# Changes to an antibody Fv against a Micrococcales thioredoxin domain-containing protein

A histidine in a loop between helical residues marked the site on the target, a thioredoxin domain-containing protein from Micrococcales. All structures and binding effects described here were computed predictions, with none measured at the bench.

Target: MDLMTPAGAEHPVVAELGITPGTAATFVQLSSRFCRPCRAAHQVLERVAATTPGVVHVDVDVSDHLALGERLDVRATPTVLVLDADGVERARVVGAPTFAQARAAVAALSTR

Starting Fv: VH: QVQLQESGPGLVKPSETLSLTCTVSGFSINDYSWHWVRQAPGKGLEWLGVIYILGNTRYNTPFTSRLTISVDTSKNQFSLKLSSVTAADTAVYYCARRLLTYLDHWGQGTLVTVSS VL: EIVLTQSPDFQSVTPKEKVTITCRASQSVRSNLHWYQQKPDQSPKLLIKHASTLESGIPSRFSGSGSGTDFTLTINSLEAEDAATYYCQQHYSGLWTFGQGTKLEIK

Predicted structure:
């Protein structure tokens, strides 16, 4: 399977999930069933989305979407894709981010 | 090996609802987004809509009030319903699998004629 | 809405010739432009993705180029089986558009 996209293109997950990117940032969280760090990441990222204008959080349970997880090269859960306003992946975090880390990721997108 | 097969009535009366099902084999329907595209006789391809992996949908603008796309995961199928049809809805209807921003697998198509 | 305009609408072609088909977008689609082949009485088949990447199993005589608004599909040394209608397609903000098609027939 070839997931090659042109340089500067929106991340494939935006197209495949039908996501409207947030104007400030989008966190796409890849989770699995029965995963405590995934629940921690969810709570952190929901809070960031709720308190930061233009931030969207989408949580996908890859246990129900195994081929999708493979296409996204998800080797561990949680994995969090950090997308800018154009849906371009700017960072990828393996494991549950802290609130401070998630807010810093949003701030980094604003300066570029 | 992925195969997509459209099924449903080939003849539909005006004002009624056109209903088609696409049966998917070779892959889990949960792992992709799925599209309907149609082609009126002698005309080009017209995109109808998509159902995304998580069950949300998007429809081409002329069809937003008439079109419903849905999934039945237990049967590995997705479906199209187009209400209030007219002769202008006569076409070959294709189901297709989305990958990224293109359609990499297509069904063979089924002709639906809208006629009294 | 992004309109894709193909040229020509129709072309009568001779085997072994080089054939060029164009697709022009009404605004930039970067490289998010794909090509499909539809032989008579068949469903469309993906031919080229992202302007220039050949789909697996497609003969190397097919190639694509372009970015932004102007795109080209080329068939080097046409074969009789290449008689078909060719469509370009783009995706923008959840909406999909096909070009009107280019029909190639064998002389």
């Amino acid at each position: 399977m070839d997931l090659m996209t042109p340089a500067g293109a929106e991340h494939p997950v935006v197209a495949e999930l039908g996501i409207t990117p947030g104007t400030a940032a989008t966190f796409v969280q890849l989770s699995s069933r029965f995963c405590r760090p995934c629940r921690a990441a969810h709570q952190v990222l929901e809070r960031v989305a709720a308190t930061t204008p233009g931030v969207v959080h989408v949580d996908v349970d890859v246990s129900d979407h195994l081929a999708l997880g493979e296409r996204l090269d998800v080797r561990a859960t949680p994995t969090v894709l950090v997308l800018d306003a154009d849906g371009v992946e700017r960072a990828r975090v393996v494991g549950a981010p802290t609130f401070a880390q998630a807010r810093a990721a949003v701030a980094a997108l604003s300066t570029r | 090996q992925v195969q997509l097969q459209e099924s449903g009535p080939g003849l539909v009366k005006p004002s009624e609802t056109l209903s088609l099902t696409c049966t998917v084999s070779g892959f889990s329907i949960n792992d992709y987004s799925w599209h309907w595209v149609r082609q009126a006789p002698g005309k080009g391809l017209e995109w109808l809509g998509v159902i995304y992996i998580l069950g949300n949908t998007r429809y081409n603008t002329p069809f937003t009030s008439r079109l419903t796309i849905s999934v039945d995961t237990s049967k590995n199928q997705f479906s199209l319903k187009l209400s209030s049809v007219t002769a202008a809805d006569t076409a070959v209807y294709y189901c297709a699998r989305r990958l990224l921003t293109y359609l990499d697998h297509w069904g063979q198509g089924t002709l639906v004629t809208v006629s009294s | 809405e992004i309109v894709l305009t193909q040229s020509p609408d129709f072309q009568s072609v001779t085997p072994k010739e080089k054939v060029t088909i164009t697709c022009r977008a009404s605004q930039s689609v970067r490289s998010n432009l794909h090509w499909y082949q539809q032989k008579p009485d068949q469903s469309p088949k993906l031919l080229i993705k992202h302007a220039s990447t050949l789909e697996s199993g497609i003969p190397s005589r097919f190639s694509g180029s372009g970015s932004g608004t102007d795109f080209t599909l080329t068939i080097n040394s046409l074969e009789a089986e290449d008689a078909a209608t060719y469509y370009c397609q783009q995706h923008y903000s959840g909406l999909w558009t096909f070009g009107q098609g280019t029909k190639l027939e064998i002389k």

Numbering is sequential along each chain. Antibody residues are labelled heavy or light, and the rest belong to the target. In the starting model, CDR-H1 lay along target His65 to Arg71, CDR-H2 covered Leu17, Gly18 and Val60, and CDR-H3 reached Ala15, Arg71 and the N-terminus.

## Heavy Tyr52 to Thr and Leu54 to Glu

With these CDR-H2 changes, the design scored far below the start. Heavy Tyr52 had rested against target Leu17 and Gly18, and heavy Leu54 against Val60. No reliable pose emerged. Losing the ring or putting a charge beside valine could each have spoiled the packing.

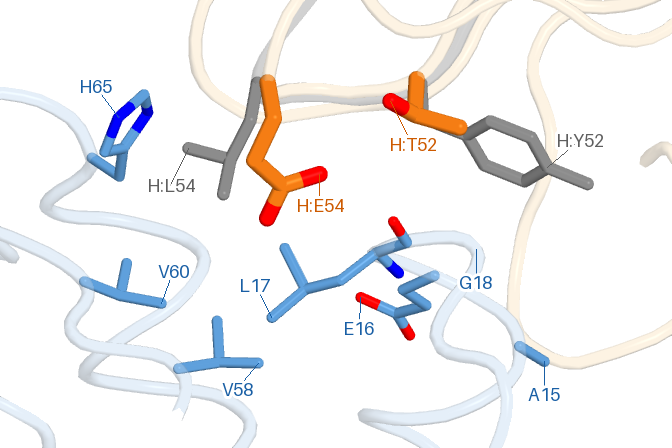
Heavy Tyr52 to Thr and Leu54 to Glu, overlaid on the earlier pose near Leu17, Gly18 and Val60, with old side chains gray, new ones orange and target residues blue. These views use one predicted model apiece and draw its polar contacts as dashes; a bond that most other predictions lack is treated as absent in the text.

## Heavy Tyr52 to Gln and Ile53 to Tyr, light Arg30 to Thr

Predicted affinity decreased sharply with this combination, and the complex could not be modelled confidently. Heavy Ile53 had nestled among target Leu17, His65 and Leu68, where tyrosine may have been too bulky, and the neighbouring ring was again removed. Light Arg30 had made no lasting contact.

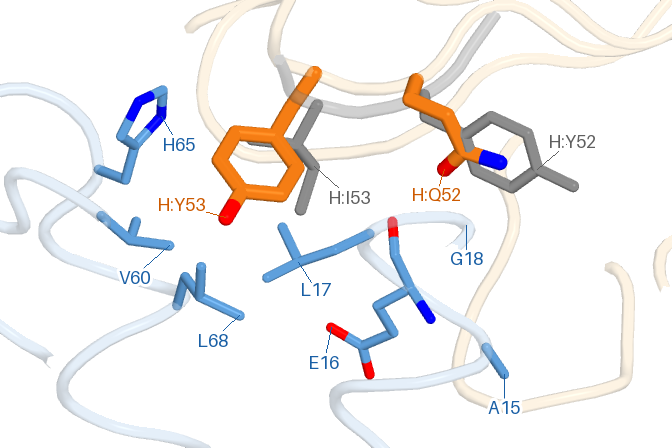
Heavy Tyr52 to Gln and Ile53 to Tyr, overlaid on the earlier pose near Leu17, His65 and Leu68.

## Light Ser31 to Lys and His91 to Leu

These changes in CDR-L1 and CDR-L3 scored below the start. Neither original residue had engaged the target steadily. Light Lys31 did not either, and light Leu91 only grazed Ala15, so the contacts left the decline unexplained.

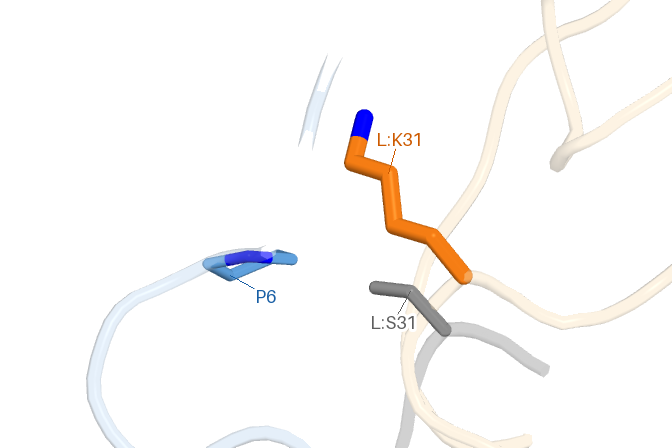
Light Ser31 to Lys, with target Pro6.

## Heavy Tyr32 to Leu

With leucine at this CDR-H1 position, the modelled interface deteriorated greatly and the pose became uncertain. The tyrosine had lain against target Arg71. An aromatic face suits arginine's flat, charged end, and leucine probably could not replace it.

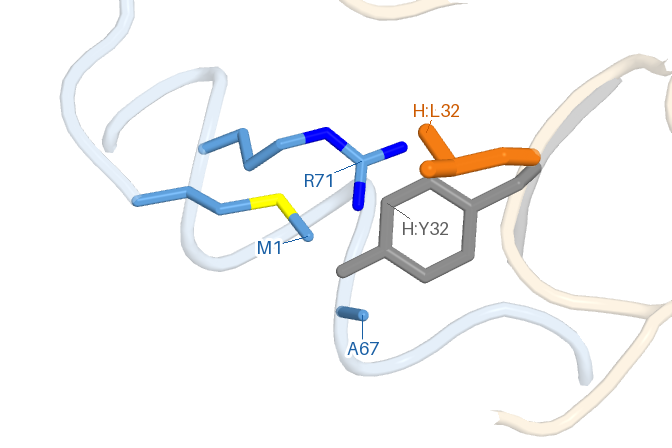
Heavy Tyr32 to Leu, with target Ala67 and Arg71.

## Heavy Leu99 to Phe

Phenylalanine at this CDR-H3 position decreased predicted affinity. Leucine had touched target Met1 and Arg71, whereas the ring kept only Arg71, perhaps being too rigid to fit against both.

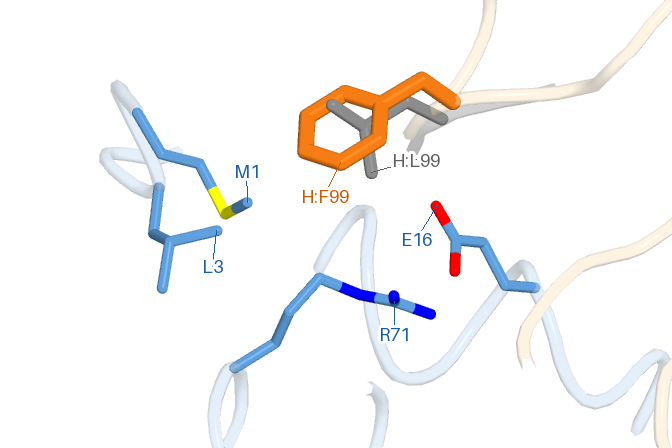
Heavy Leu99 to Phe, with target Met1 and Arg71.

## Heavy Asn30 to Thr and Leu99 to His, light Ser31 to Lys

This design scored far below the start and had no dependable pose. Heavy Asn30 had hydrogen-bonded through its backbone to target His65, heavy Leu99 had met Met1 and Arg71, and light Ser31 had lacked a steady partner. No single change could be blamed.

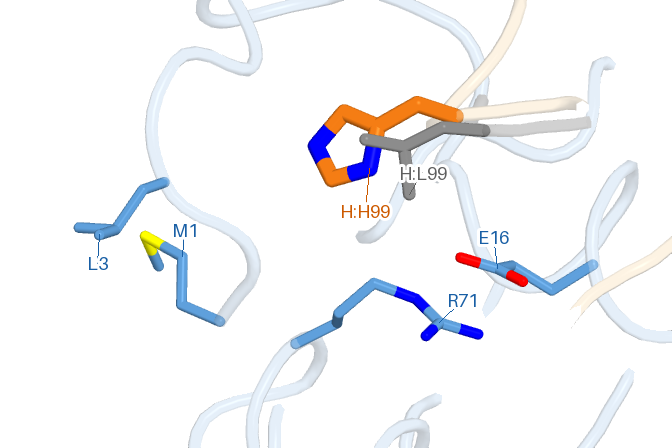
Heavy Leu99 to His, with target Met1 and Arg71.

## Heavy Tyr52 to Asp and Thr101 to Lys

Adding these charges made the modelled interface deteriorate severely, leaving no trustworthy pose. Heavy Thr101 had merely brushed target Ala15, so trading the ring over Leu17 and Gly18 for a small acid seemed the likelier cause. The start remained the best design so far.

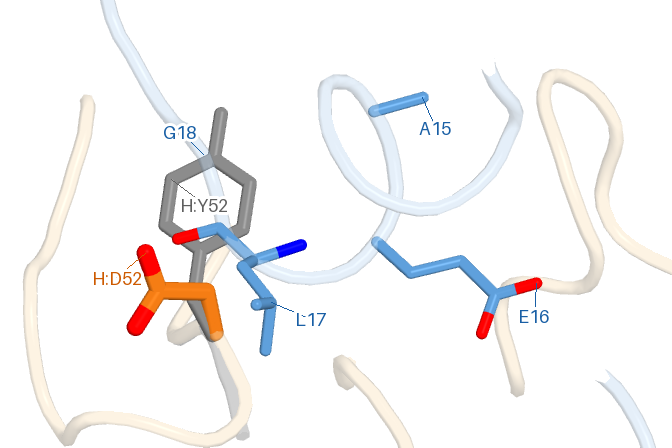
Heavy Tyr52 to Asp, overlaid on the earlier pose near Glu16, Leu17 and Gly18.

## Heavy Tyr52 to Phe, light Gly94 to Leu

This pair scored above the start and became the best design so far. Phenylalanine preserved the contact with target Leu17 and Gly18. Light Leu94 in CDR-L3 newly reached Gly18, whose lack of a side chain allows close approach, and the backbone of heavy Leu100 gained a hydrogen bond to Glu16. Either change may have helped.

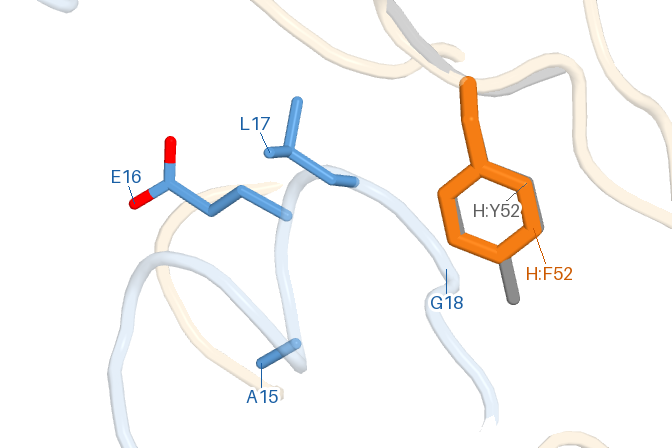
Heavy Tyr52 to Phe, with target Leu17 and Gly18.

## Heavy Phe52 to Tyr, Arg98 to Gln and Leu99 to Arg

Together these changes increased predicted affinity, and all were carried forward. The ring kept its contacts, and heavy Gln98 retained the hydrogen bond to the target Ala15 backbone. Heavy Arg99 formed a salt bridge with Asp2, possibly offsetting its closeness to the like-charged Arg71. Elsewhere, heavy Leu54 reached His65 and light Leu94 reached Ile19.

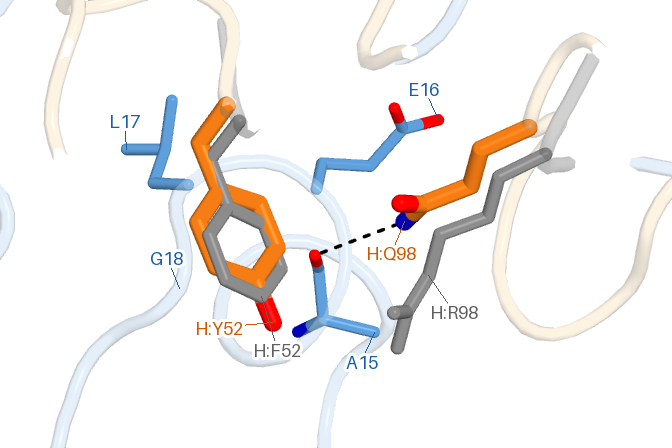
Heavy Phe52 to Tyr and Arg98 to Gln, with target Ala15 through Gly18.

## Heavy Leu100 to Glu

The modelled interface improved with this lone CDR-H3 change, which was kept. Like leucine, glutamate leaned on target Pro12 and bonded through its backbone to Glu16. Heavy Asp31 gained a hydrogen bond to the Leu68 backbone, while heavy Leu54 lost His65 and light His91 lost a bond to Glu10. The local contacts did not explain the gain, though the fit may have shifted.

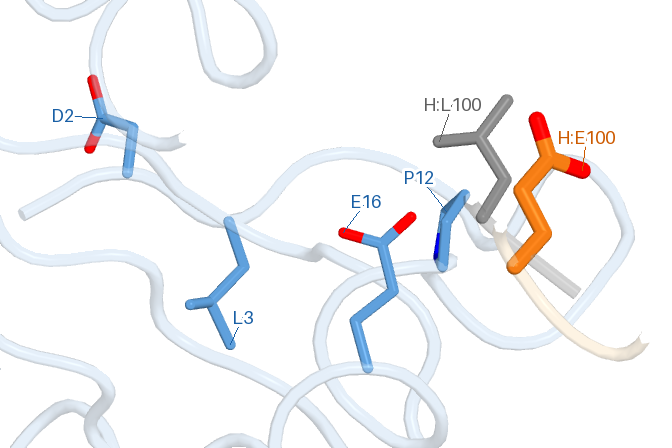
Heavy Leu100 to Glu, with target Pro12 and Glu16.

## Heavy Tyr52 to Phe, light Leu95 to Gln

This pairing scored above the best design so far and replaced it. The ring still covered target Leu17 and Gly18, neither residue at light 95 made steady contact, and light His91 left Ala15. The hydroxyl appeared dispensable, but the contacts offered no clear reason for the improvement.

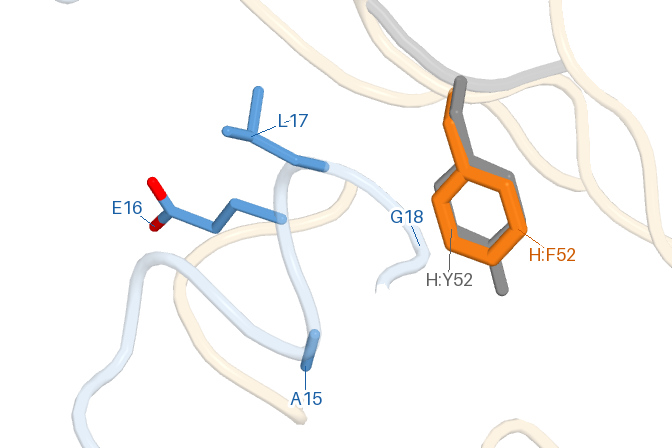
Heavy Tyr52 to Phe, with target Ala15 through Gly18.

## Heavy Gln98 to Asn and Arg99 to Asp, light Ser31 to Thr

Predicted affinity decreased, and these changes were dropped. Heavy Asn98 lost the bond to the target Ala15 backbone, plausibly because it was too short. Heavy Asp99 exchanged a like-charge approach to Arg71 for one to Glu16. Light 31 still had no steady partner.

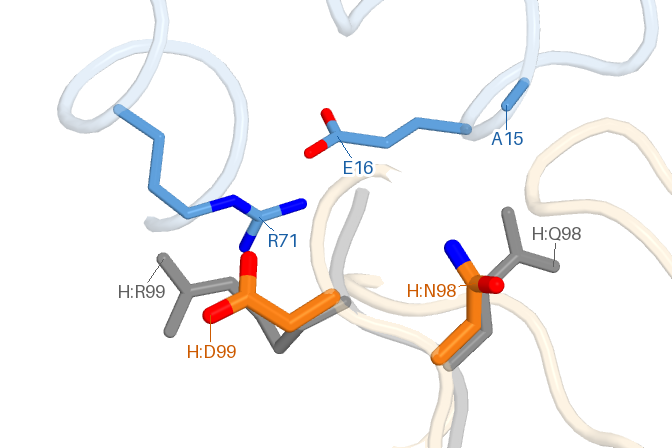
Heavy Gln98 to Asn and Arg99 to Asp, with target Ala15, Glu16 and Arg71.

## Heavy Phe52 to Tyr, Arg99 to Asn and Glu100 to Leu

This set scored below the best design so far. Heavy 52 and 100 kept their contacts, while heavy Asn99 only skimmed target Glu16 and Arg71. Heavy Thr101 settled against Pro12 and Ala15, but hydrogen bonds from heavy Asp31 to Leu68 and heavy Asn56 to Gly18 disappeared, which may have mattered more.

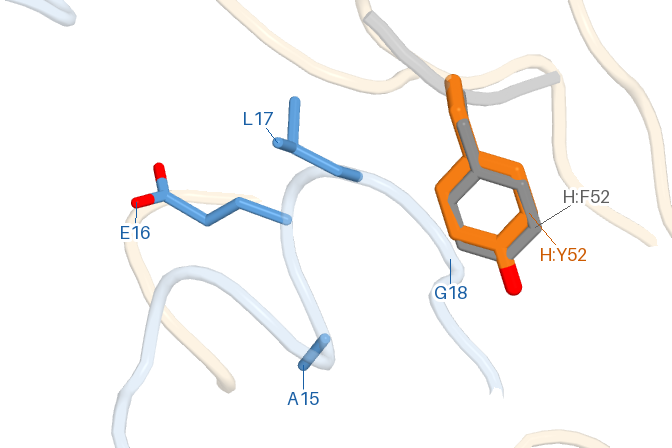
Heavy Phe52 to Tyr, with target Leu17 and Gly18.

## Heavy Phe52 to Tyr and Glu100 to Leu

With just these reversions, the modelled interface deteriorated greatly. Both positions kept their partners, suggesting an indirect effect. Heavy Asp31 lost its bond to target Leu68, heavy Ile53 left Glu16 and heavy Leu54 left Leu17, although light His91 regained its bond to Glu10.

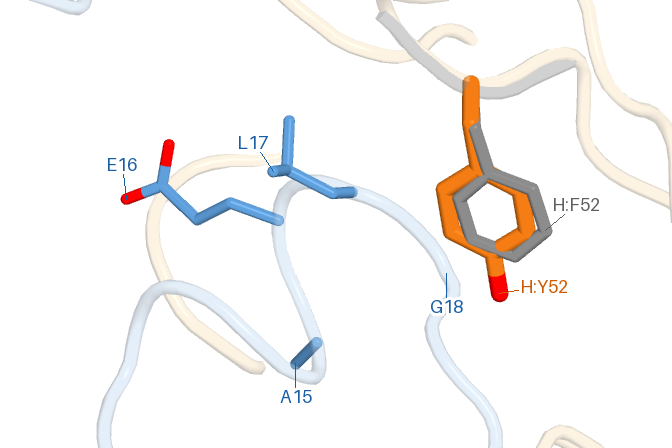
Heavy Phe52 to Tyr, with target Ala15 through Gly18.

## Heavy Phe52 to Val

Valine decreased predicted affinity steeply and was not kept. It still touched target Leu17 and Gly18, but heavy Asn56 lost its bonds to their backbones, as did heavy Asp31 with Leu68. A new salt bridge from light Arg30 to Asp86 and contact between light His91 and Ala15 did not compensate. The ring had probably helped position its neighbours.

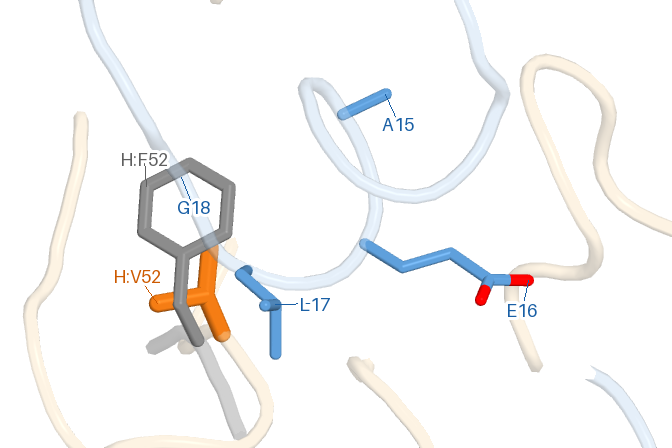
Heavy Phe52 to Val, with target Leu17 and Gly18.

## The final design

The best design overall came from heavy Tyr52 to Phe with light Leu95 to Gln. It also carried heavy Gln98, Arg99 and Glu100 and light Leu94, and it scored far above the start with a confidently predicted interface.

Final Fv: VH: QVQLQESGPGLVKPSETLSLTCTVSGFSINDYSWHWVRQAPGKGLEWLGVIFILGNTRYNTPFTSRLTISVDTSKNQFSLKLSSVTAADTAVYYCARQRETYLDHWGQGTLVTVSS VL: EIVLTQSPDFQSVTPKEKVTITCRASQSVRSNLHWYQQKPDQSPKLLIKHASTLESGIPSRFSGSGSGTDFTLTINSLEAEDAATYYCQQHYSLQWTFGQGTKLEIK

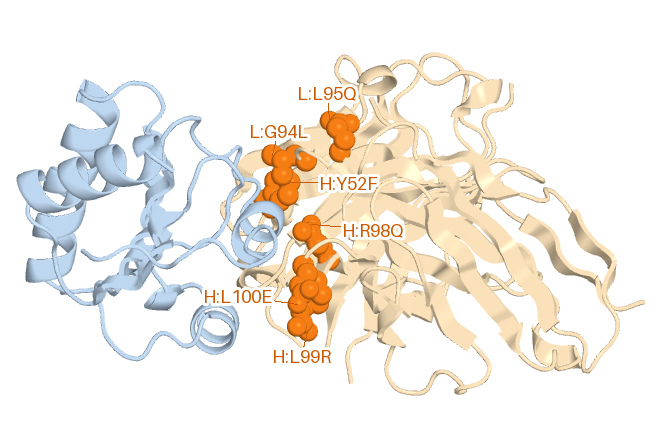
The final complex, with the target pale blue, the antibody pale orange and side chains that differ from the start as orange spheres.

## What this target wants from a binder

The predictions favored polar side chains that reached the target's backbone: heavy Asp31 for Leu66 through Leu68, and heavy Gln98, Ser33 and Asn56 for target Ala15 through Gly18. Around these, they favored an aromatic ring at heavy 52, best scoring as Phe, and heavy Tyr32 against Arg71. Aliphatic residues at heavy 53, heavy 54 and light 94 completed the packing. Glu was preferred to Leu at heavy 100. The case for heavy Arg99 was less clear, since its salt bridge did not persist in the final model.

The predictions disfavored removing the ring at heavy 32 or 52 and placing Phe at heavy 99. Extra bulk at heavy 53, an acid at heavy 54 or 99, and a shorter amide at heavy 98 also looked risky, though each was tried only alongside other changes.